# A minibinder at the surface of a group II intron maturase

The starting design is an 88-residue helical minibinder that lays its second and third helices against a group II intron reverse transcriptase/maturase from Kyrpidia. Every structure here is computed, and every effect on binding is a prediction rather than a measurement.

Target sequence, possibly a single domain of the protein: MDRPWKLKFLGFSMYKRKAGEIRIRLARQSIERVKAKTRTLTARNTPIAMEERIRRLNTYLGGWIGYFALAETPSTFEEIEGWIRRRLRMCLWKQWKRVRTRYRELRALGLPEWVVHQFANARKGPWRMAHGPMNRALGNAYWQAQGLMSLTERYRRLRQSW

Starting binder: QEEKAKKVLKTLKKIKKRLKRLLARLAASGSSSSTKSAILQYQFQLKIAKLLIRRVKRALKRKDFGPYYMIDNITFFAKEMEKVLRKV

Predicted starting complex, target first:
Amino acid sequence: MDRPWKLKFLGFSMYKRKAGEIRIRLARQSIERVKAKTRTLTARNTPIAMEERIRRLNTYLGGWIGYFALAETPSTFEEIEGWIRRRLRMCLWKQWKRVRTRYRELRALGLPEWVVHQFANARKGPWRMAHGPMNRALGNAYWQAQGLMSLTERYRRLRQSW
Amino acid sequence: QEEKAKKVLKTLKKIKKRLKRLLARLAASGSSSSTKSAILQYQFQLKIAKLLIRRVKRALKRKDFGPYYMIDNITFFAKEMEKVLRKV
């Protein structure tokens, strides 16, 4: 048997850096599980207010990051956080059913009128619409103001006590 | 928190010593695929043990036991590592 043994332990795996240094990362299954739970918590068809959705996410993600901060791959947490925010943008887009509502909400976000017009009339699905200019308007500062915890900020805080 | 941290530090140091002894034995034995797999597993766990020891030592030195159940999570890791090593 000449293949390298792929190791998982307690939801972590390893990878080797230059000069053979072993680094700890999230196991693939751990990433799949947080995404599966997050999909449940951000299901578009669940009739709950965005505030309650965020509260449930915070409870779950707070415990989750407390455990997985052992991982040495900050970019992975950045990717997961971006994915979660896109899920939430999709939820907002689904809630904005009418073009008039889309105009109102996009204007309230401070977007230029030409962007508001383009986006309010777009025919793309919720996942596609959760990207691009909407990503910039409903970015980190917006979600922080809505009370969403930041995985990357909590990760950094946890790692600073090392 | 401090008492729990002191206890888990002792446990992690025992785990680290156990892993180092296992790696030394495997380095002295013949080269088989099972030996190579065991070496990688123990190197991975040794890395984890070293990181956890560093974190607990720092917490004790600074009297800062971290947010978000840090010492409880480290205690869980140590117990799981002991279970795995008991089977060896």

On binder helix 2, F44 lies against target L7, K8, F9, F12, S13 and M14, K47 pairs with target E72, and R55 and R58 reach target S161 and W162. Binder helix 3 covers target F9, L10, F12 and Y67, while the loop between the two helices rests near target L158. Each mutant is built from and compared with the parent sequence, meaning the best design so far.

## The two helices around the target's F9 and F12

The prediction for F77Y, on binder helix 3, is that binding goes down. Phenylalanine contacts target L10, F12 and Y67, whereas tyrosine keeps only L10. Binder I48 also loses target F9, and binder P67 loses target L158. The added hydroxyl is probably hard to accommodate in this nonpolar patch.

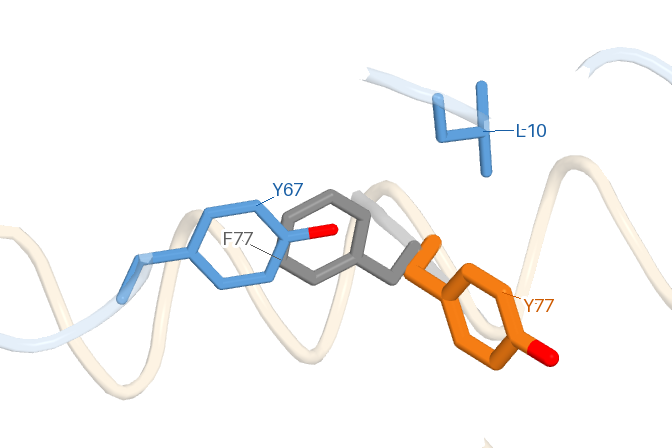
F77Y near target L10 and Y67, with the old binder overlaid on the new pose, the old side chain gray, the new one orange and target residues blue. Throughout, dashed lines are the polar contacts of just the one model drawn; a bond that most other predictions lack is treated as absent in the text.

The K47E mutant shows poorer predicted binding. On helix 2, lysine forms a salt bridge with target E72, hydrogen-bonds to the backbone of target I22 and lies against target I22 and I24. Glutamate retains only the packing with I22. New contacts elsewhere do not compensate, which suggests that a positive charge belongs opposite E72.

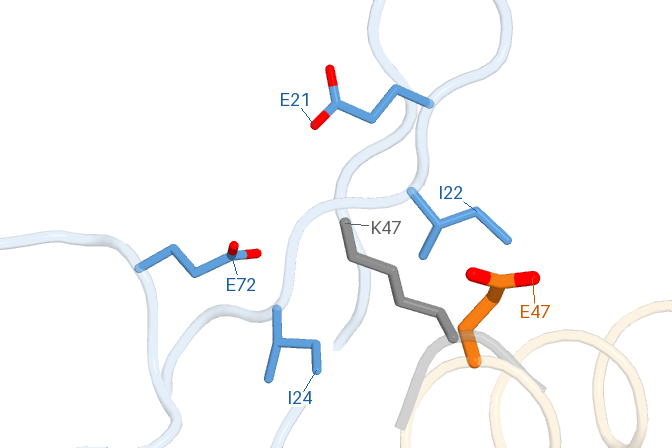
K47E beside target E21, I22, I24 and E72.

With the parent sequence as the baseline, Q41F and F44L together lower predicted affinity. Position 41 of helix 2 trades target L7 for F9, and position 44 gives up its broad footprint to touch only target M14. Losing the flat aromatic ring is a plausible cause, although the two substitutions are not tested separately.

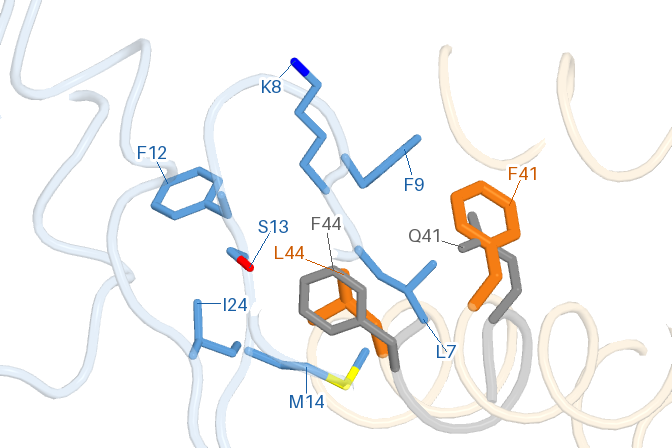
Q41F and F44L among target L7, K8, F9, F12, S13, M14 and I24.

If the binder acquires L52M, the complex is expected to be less stable. This helix 2 leucine only grazes target L70 and W162, and methionine grazes L70 alone. Binder I48 loses target F9 while binder Y68 gains target G62, but these small shifts offer no clear explanation.

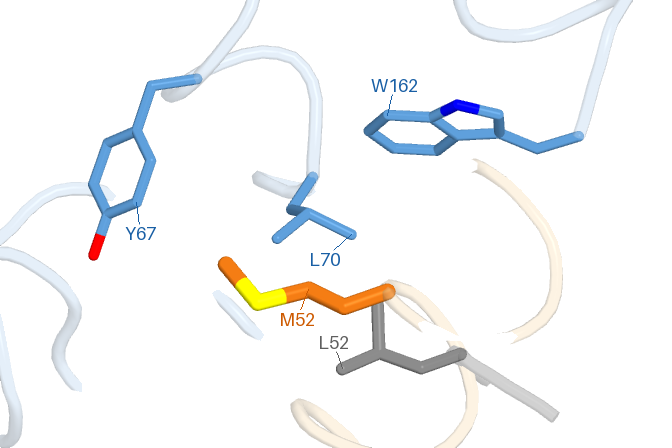
L52M with target Y67, L70 and W162.

With E80Q on helix 3, computed affinity about matches that of the parent sequence. Both side chains rest on target L10, so the negative charge appears to contribute little. The substitution is not carried forward.

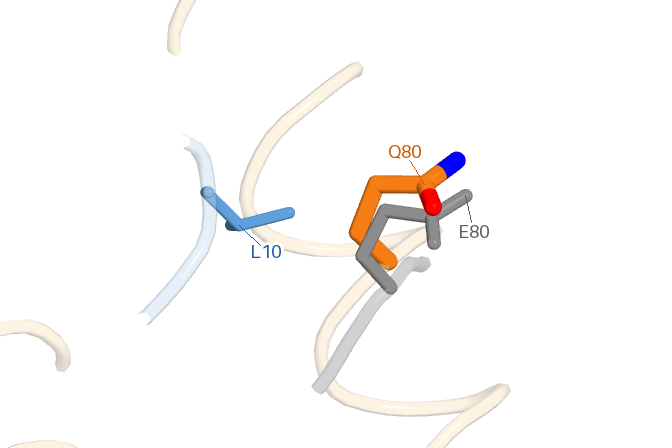
E80Q next to target L10.

For I48L on helix 2, the prediction is that binding drops. Leucine keeps target F9 and L70 and adds I24. Nearby, binder E80 gains target F9, but binder Q45 loses it and binder F76 loses target Y67. Moving the side chain's branch point may disturb the surrounding packing, even though the residue itself touches more of the target.

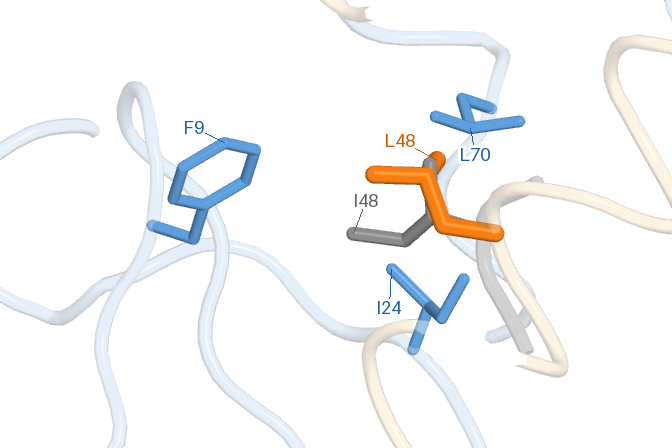
I48L among target F9, I24 and L70.

The double mutant S37I and F77V shows essentially unchanged binding in the model. Serine 37 on helix 2 has no stable partner, and isoleucine just brushes target L7. Valine 77 keeps target L10 but loses F12 and Y67, and binder I48 loses target F9. F77Y loses these contacts too, so their loss alone does not settle the outcome: valine may be easier to accommodate, or S37I may compensate. Neither substitution is kept.

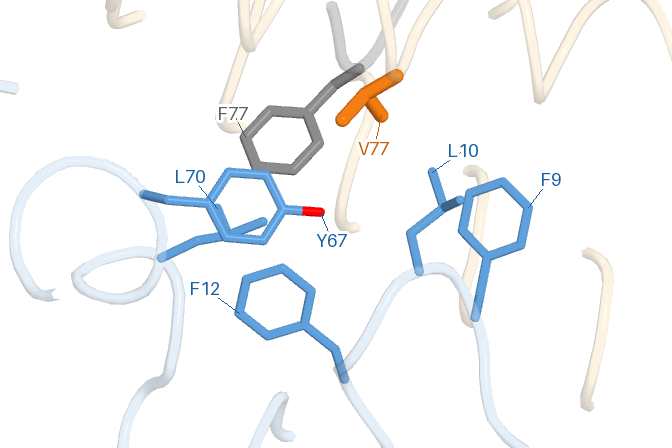
F77V with target F9, L10, F12, Y67 and L70.

## Helix 3 over the target's F9 and L10

Relative to the parent sequence, M81G lowers modelled affinity. Methionine sits against target F9, while glycine hardly reaches F9 or L10. The binder shifts, gaining contacts through I48 and L52 and losing others through P67, F76 and F77. Glycine removes a nonpolar side chain and tends to destabilize helices, and either effect could contribute.

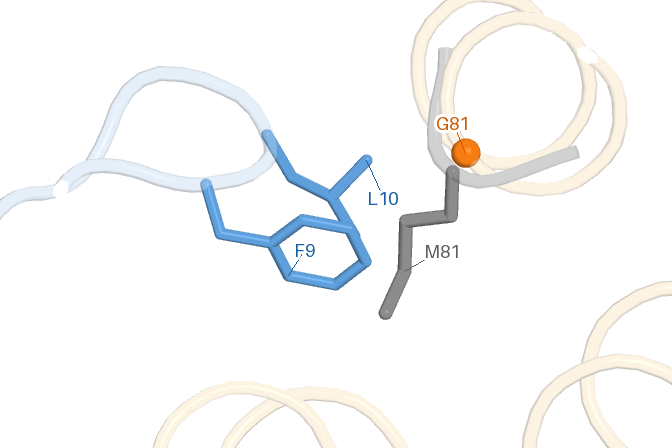
M81G near target F9 and L10, with the old binder overlaid on the new pose.

Should the binder take on E80W, the predicted complex becomes less stable. Glutamate leans on target L10, but tryptophan finds no lasting contact. Since glutamine is tolerated here, the bulky ring is a likelier problem than the lost charge.

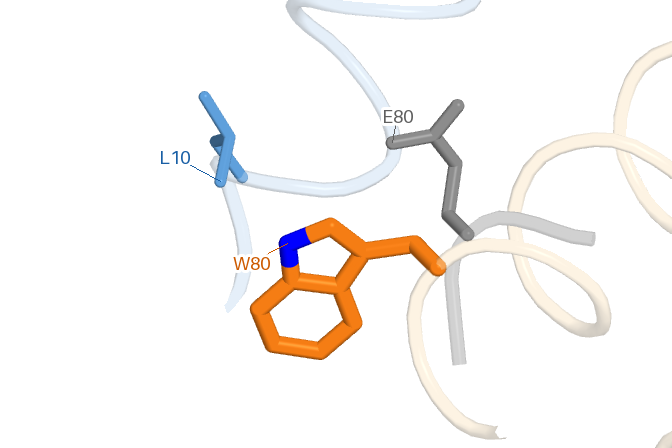
E80W and target L10.

With M81L on the binder, predicted affinity increases over the parent sequence. Leucine contacts target F9 just as methionine does, and binder Q45 loses its own contact with F9, so the contacts do not explain the gain. Leucine is less flexible and favors helices, which may let it present a steadier surface to the ring. M81L enters the parent sequence.

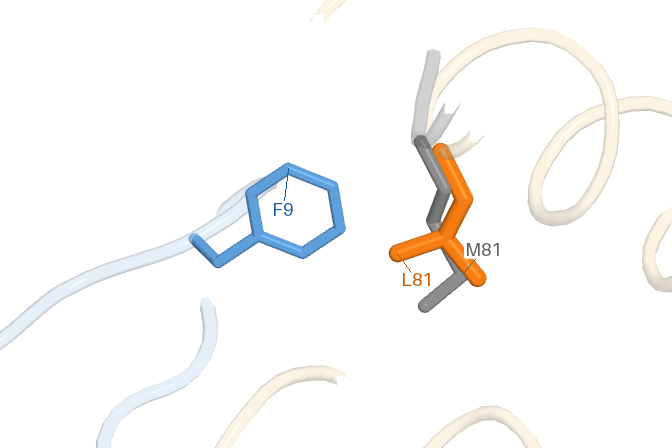
M81L against target F9.

## Helix 2 along the target's strands

The computed result for I48V is that binding falls. In the updated parent sequence, isoleucine contacts target F9. Valine, one carbon smaller, meets target L70 instead, while binder L40 picks up target K16. With leucine also faring worse, this site appears sensitive to both size and branching.

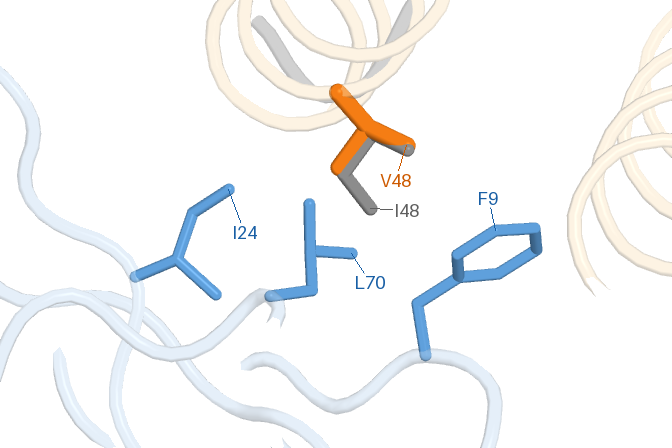
I48V among target F9, I24 and L70.

The mutant carrying L40N and Q43K shows weaker predicted binding. Leucine 40 covers target P4 and M14, whereas asparagine keeps M14 and hydrogen-bonds to target K16. Glutamine 43 rests on target I22, which lysine only skims, and binder K47 also stops packing there. The new hydrogen bond apparently fails to repay the lost packing, though neither substitution can be singled out.

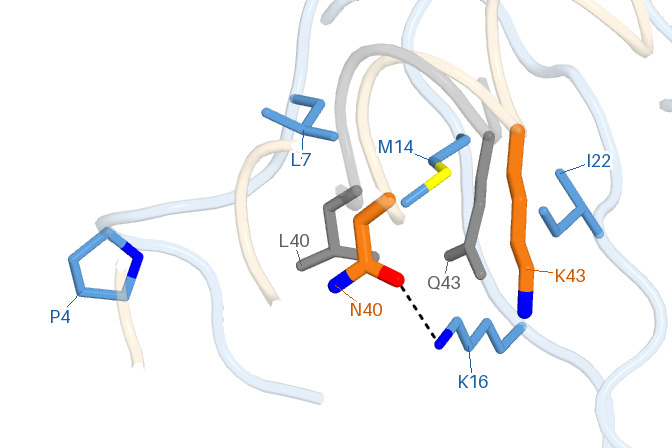
L40N and Q43K with target P4, L7, M14, K16 and I22.

Taking the parent sequence as the baseline, K47R raises predicted affinity. Arginine preserves the salt bridge to target E72 and the packing with target I22 and I24. It also lies against target R23, a like charge that is already close to lysine. The salt bridge that lysine makes here to target E21 disappears, as does its backbone hydrogen bond to I22, but binder I48 gains target I24 and binder L51 gains target E72. The broad guanidinium group plausibly adds packing while keeping the charge. K47R joins M81L in the parent sequence.

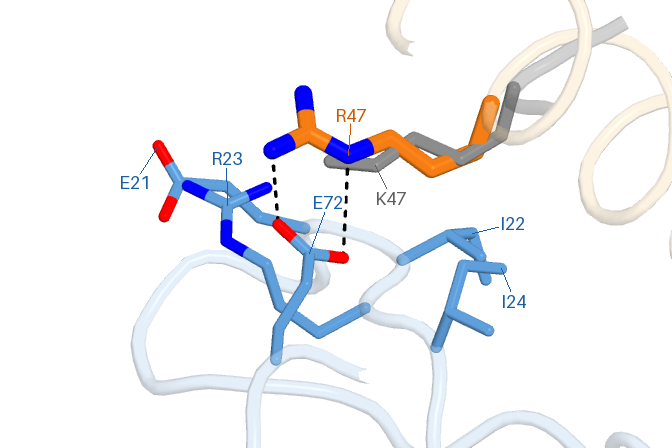
K47R beside target E21, I22, R23, I24 and E72.

## The binder's loop and its flanking helices

Assuming the binder acquires Y68L, the complex is predicted to be about as stable as before. In this comparison neither side chain at this loop position holds a consistent contact with the target, which fits the neutral result. Tyrosine stays.

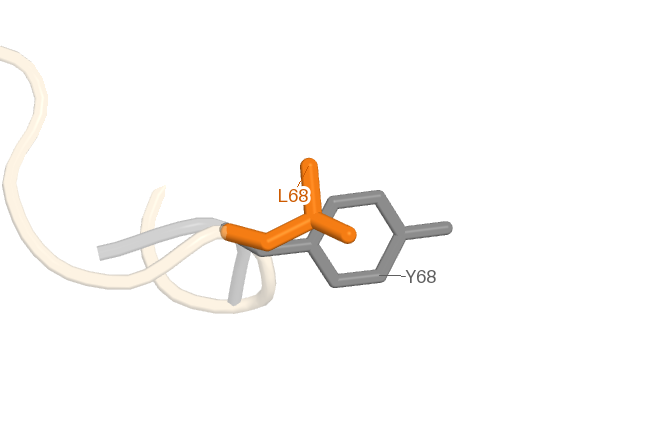
Y68L, with no target residue close enough to be drawn.

With F44V and R54G on helix 2, computed affinity falls far below that of the parent sequence. Phenylalanine spans target L7, K8, F9, F12, S13, M14 and I24, while valine reaches only F9 and M14. Binder R47 also loses target I22, and binder F76 loses target L10. R54G removes a positive charge near target R159 but puts glycine into a helix. The missing ring and a looser helix could both contribute.

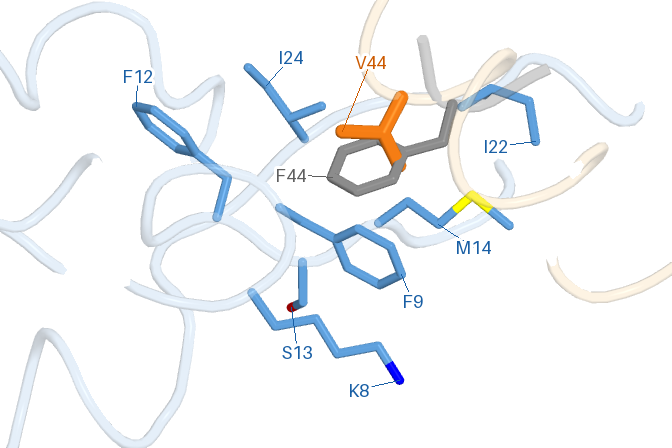
F44V among target K8, F9, F12, S13, M14, I22 and I24.

For Y69F combined with F77M, the prediction is that binding goes up. Loop position 69 has no persistent target contact before or after, and methionine 77 meets the same target residues as phenylalanine: L10, F12, Y67 and L70. A flexible nonpolar chain may fit this patch more comfortably, but the contacts do not reveal the cause or which substitution is responsible. Both enter the parent sequence.

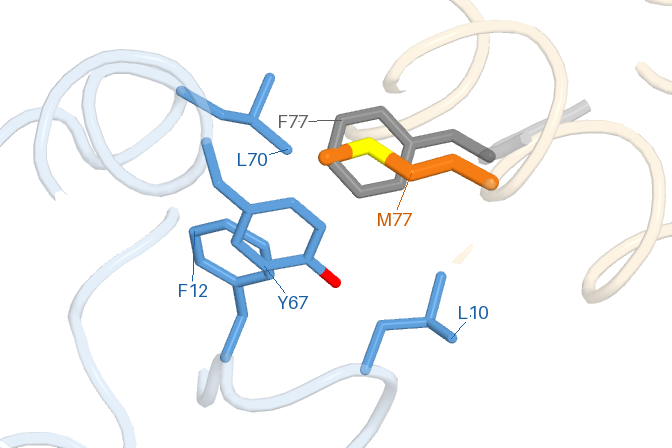
F77M against target L10, F12, Y67 and L70.

The R55H mutant shows about the same predicted binding. Like arginine, histidine on helix 2 lies against target S161 and W162, and it adds a hydrogen bond to the backbone of S161. Binder Y68 and M70 gain contacts while binder R54, R58 and P67 lose some, so the changes may cancel. Arginine is retained.

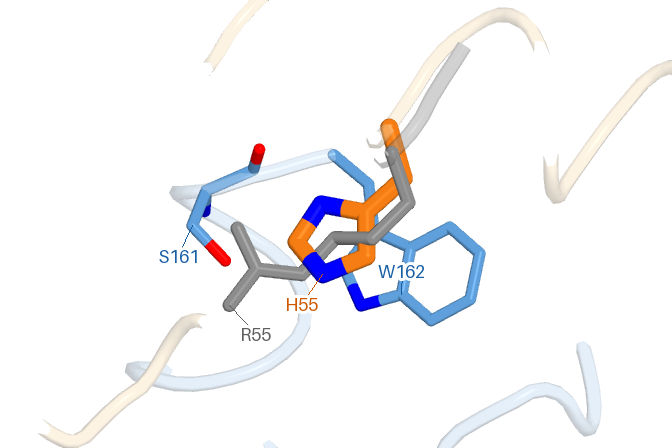
R55H beside target S161 and W162.

## The interface as a whole

The best design carries K47R, Y69F, F77M and M81L. It is predicted to bind far better than the starting design, and its interface is modelled with confidence.

Final binder: QEEKAKKVLKTLKKIKKRLKRLLARLAASGSSSSTKSAILQYQFQLRIAKLLIRRVKRALKRKDFGPYFMIDNITFMAKELEKVLRKV

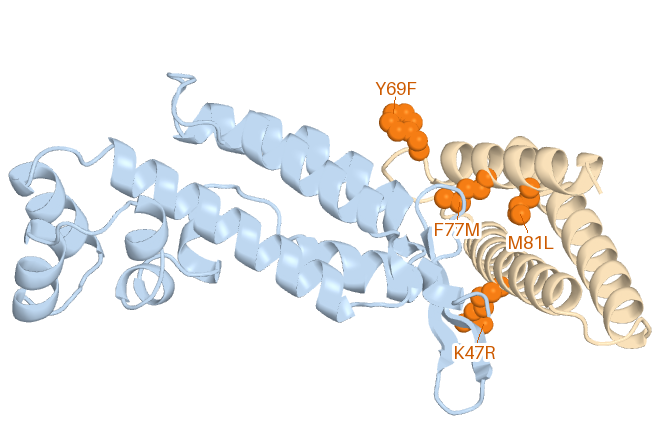
The final complex, with the target pale blue, the binder pale orange and the side chains that differ from the start as orange spheres.

The predictions favor a binder that covers the target's F9, L10, F12, Y67 and L70 with closely fitted nonpolar side chains. On binder helix 2, that means isoleucine at 48 and probably phenylalanine at 44, whose replacements are tested only in pairs. Binder position 47 calls for a positive charge facing target E72, with arginine preferred over lysine. On helix 3, the predictions favor leucine at 81 and methionine at 77, the latter supported only together with Y69F. There is some latitude at binder positions 55 and 68, and position 80 accepts either glutamate or glutamine.

The same predictions argue against a negative charge at binder position 47, leucine or valine at 48, methionine at 52, tyrosine at 77, tryptophan at 80 and glycine at 81. They also disfavor the combinations that shrink F44 or trade packing at 40 and 43 for more polar side chains.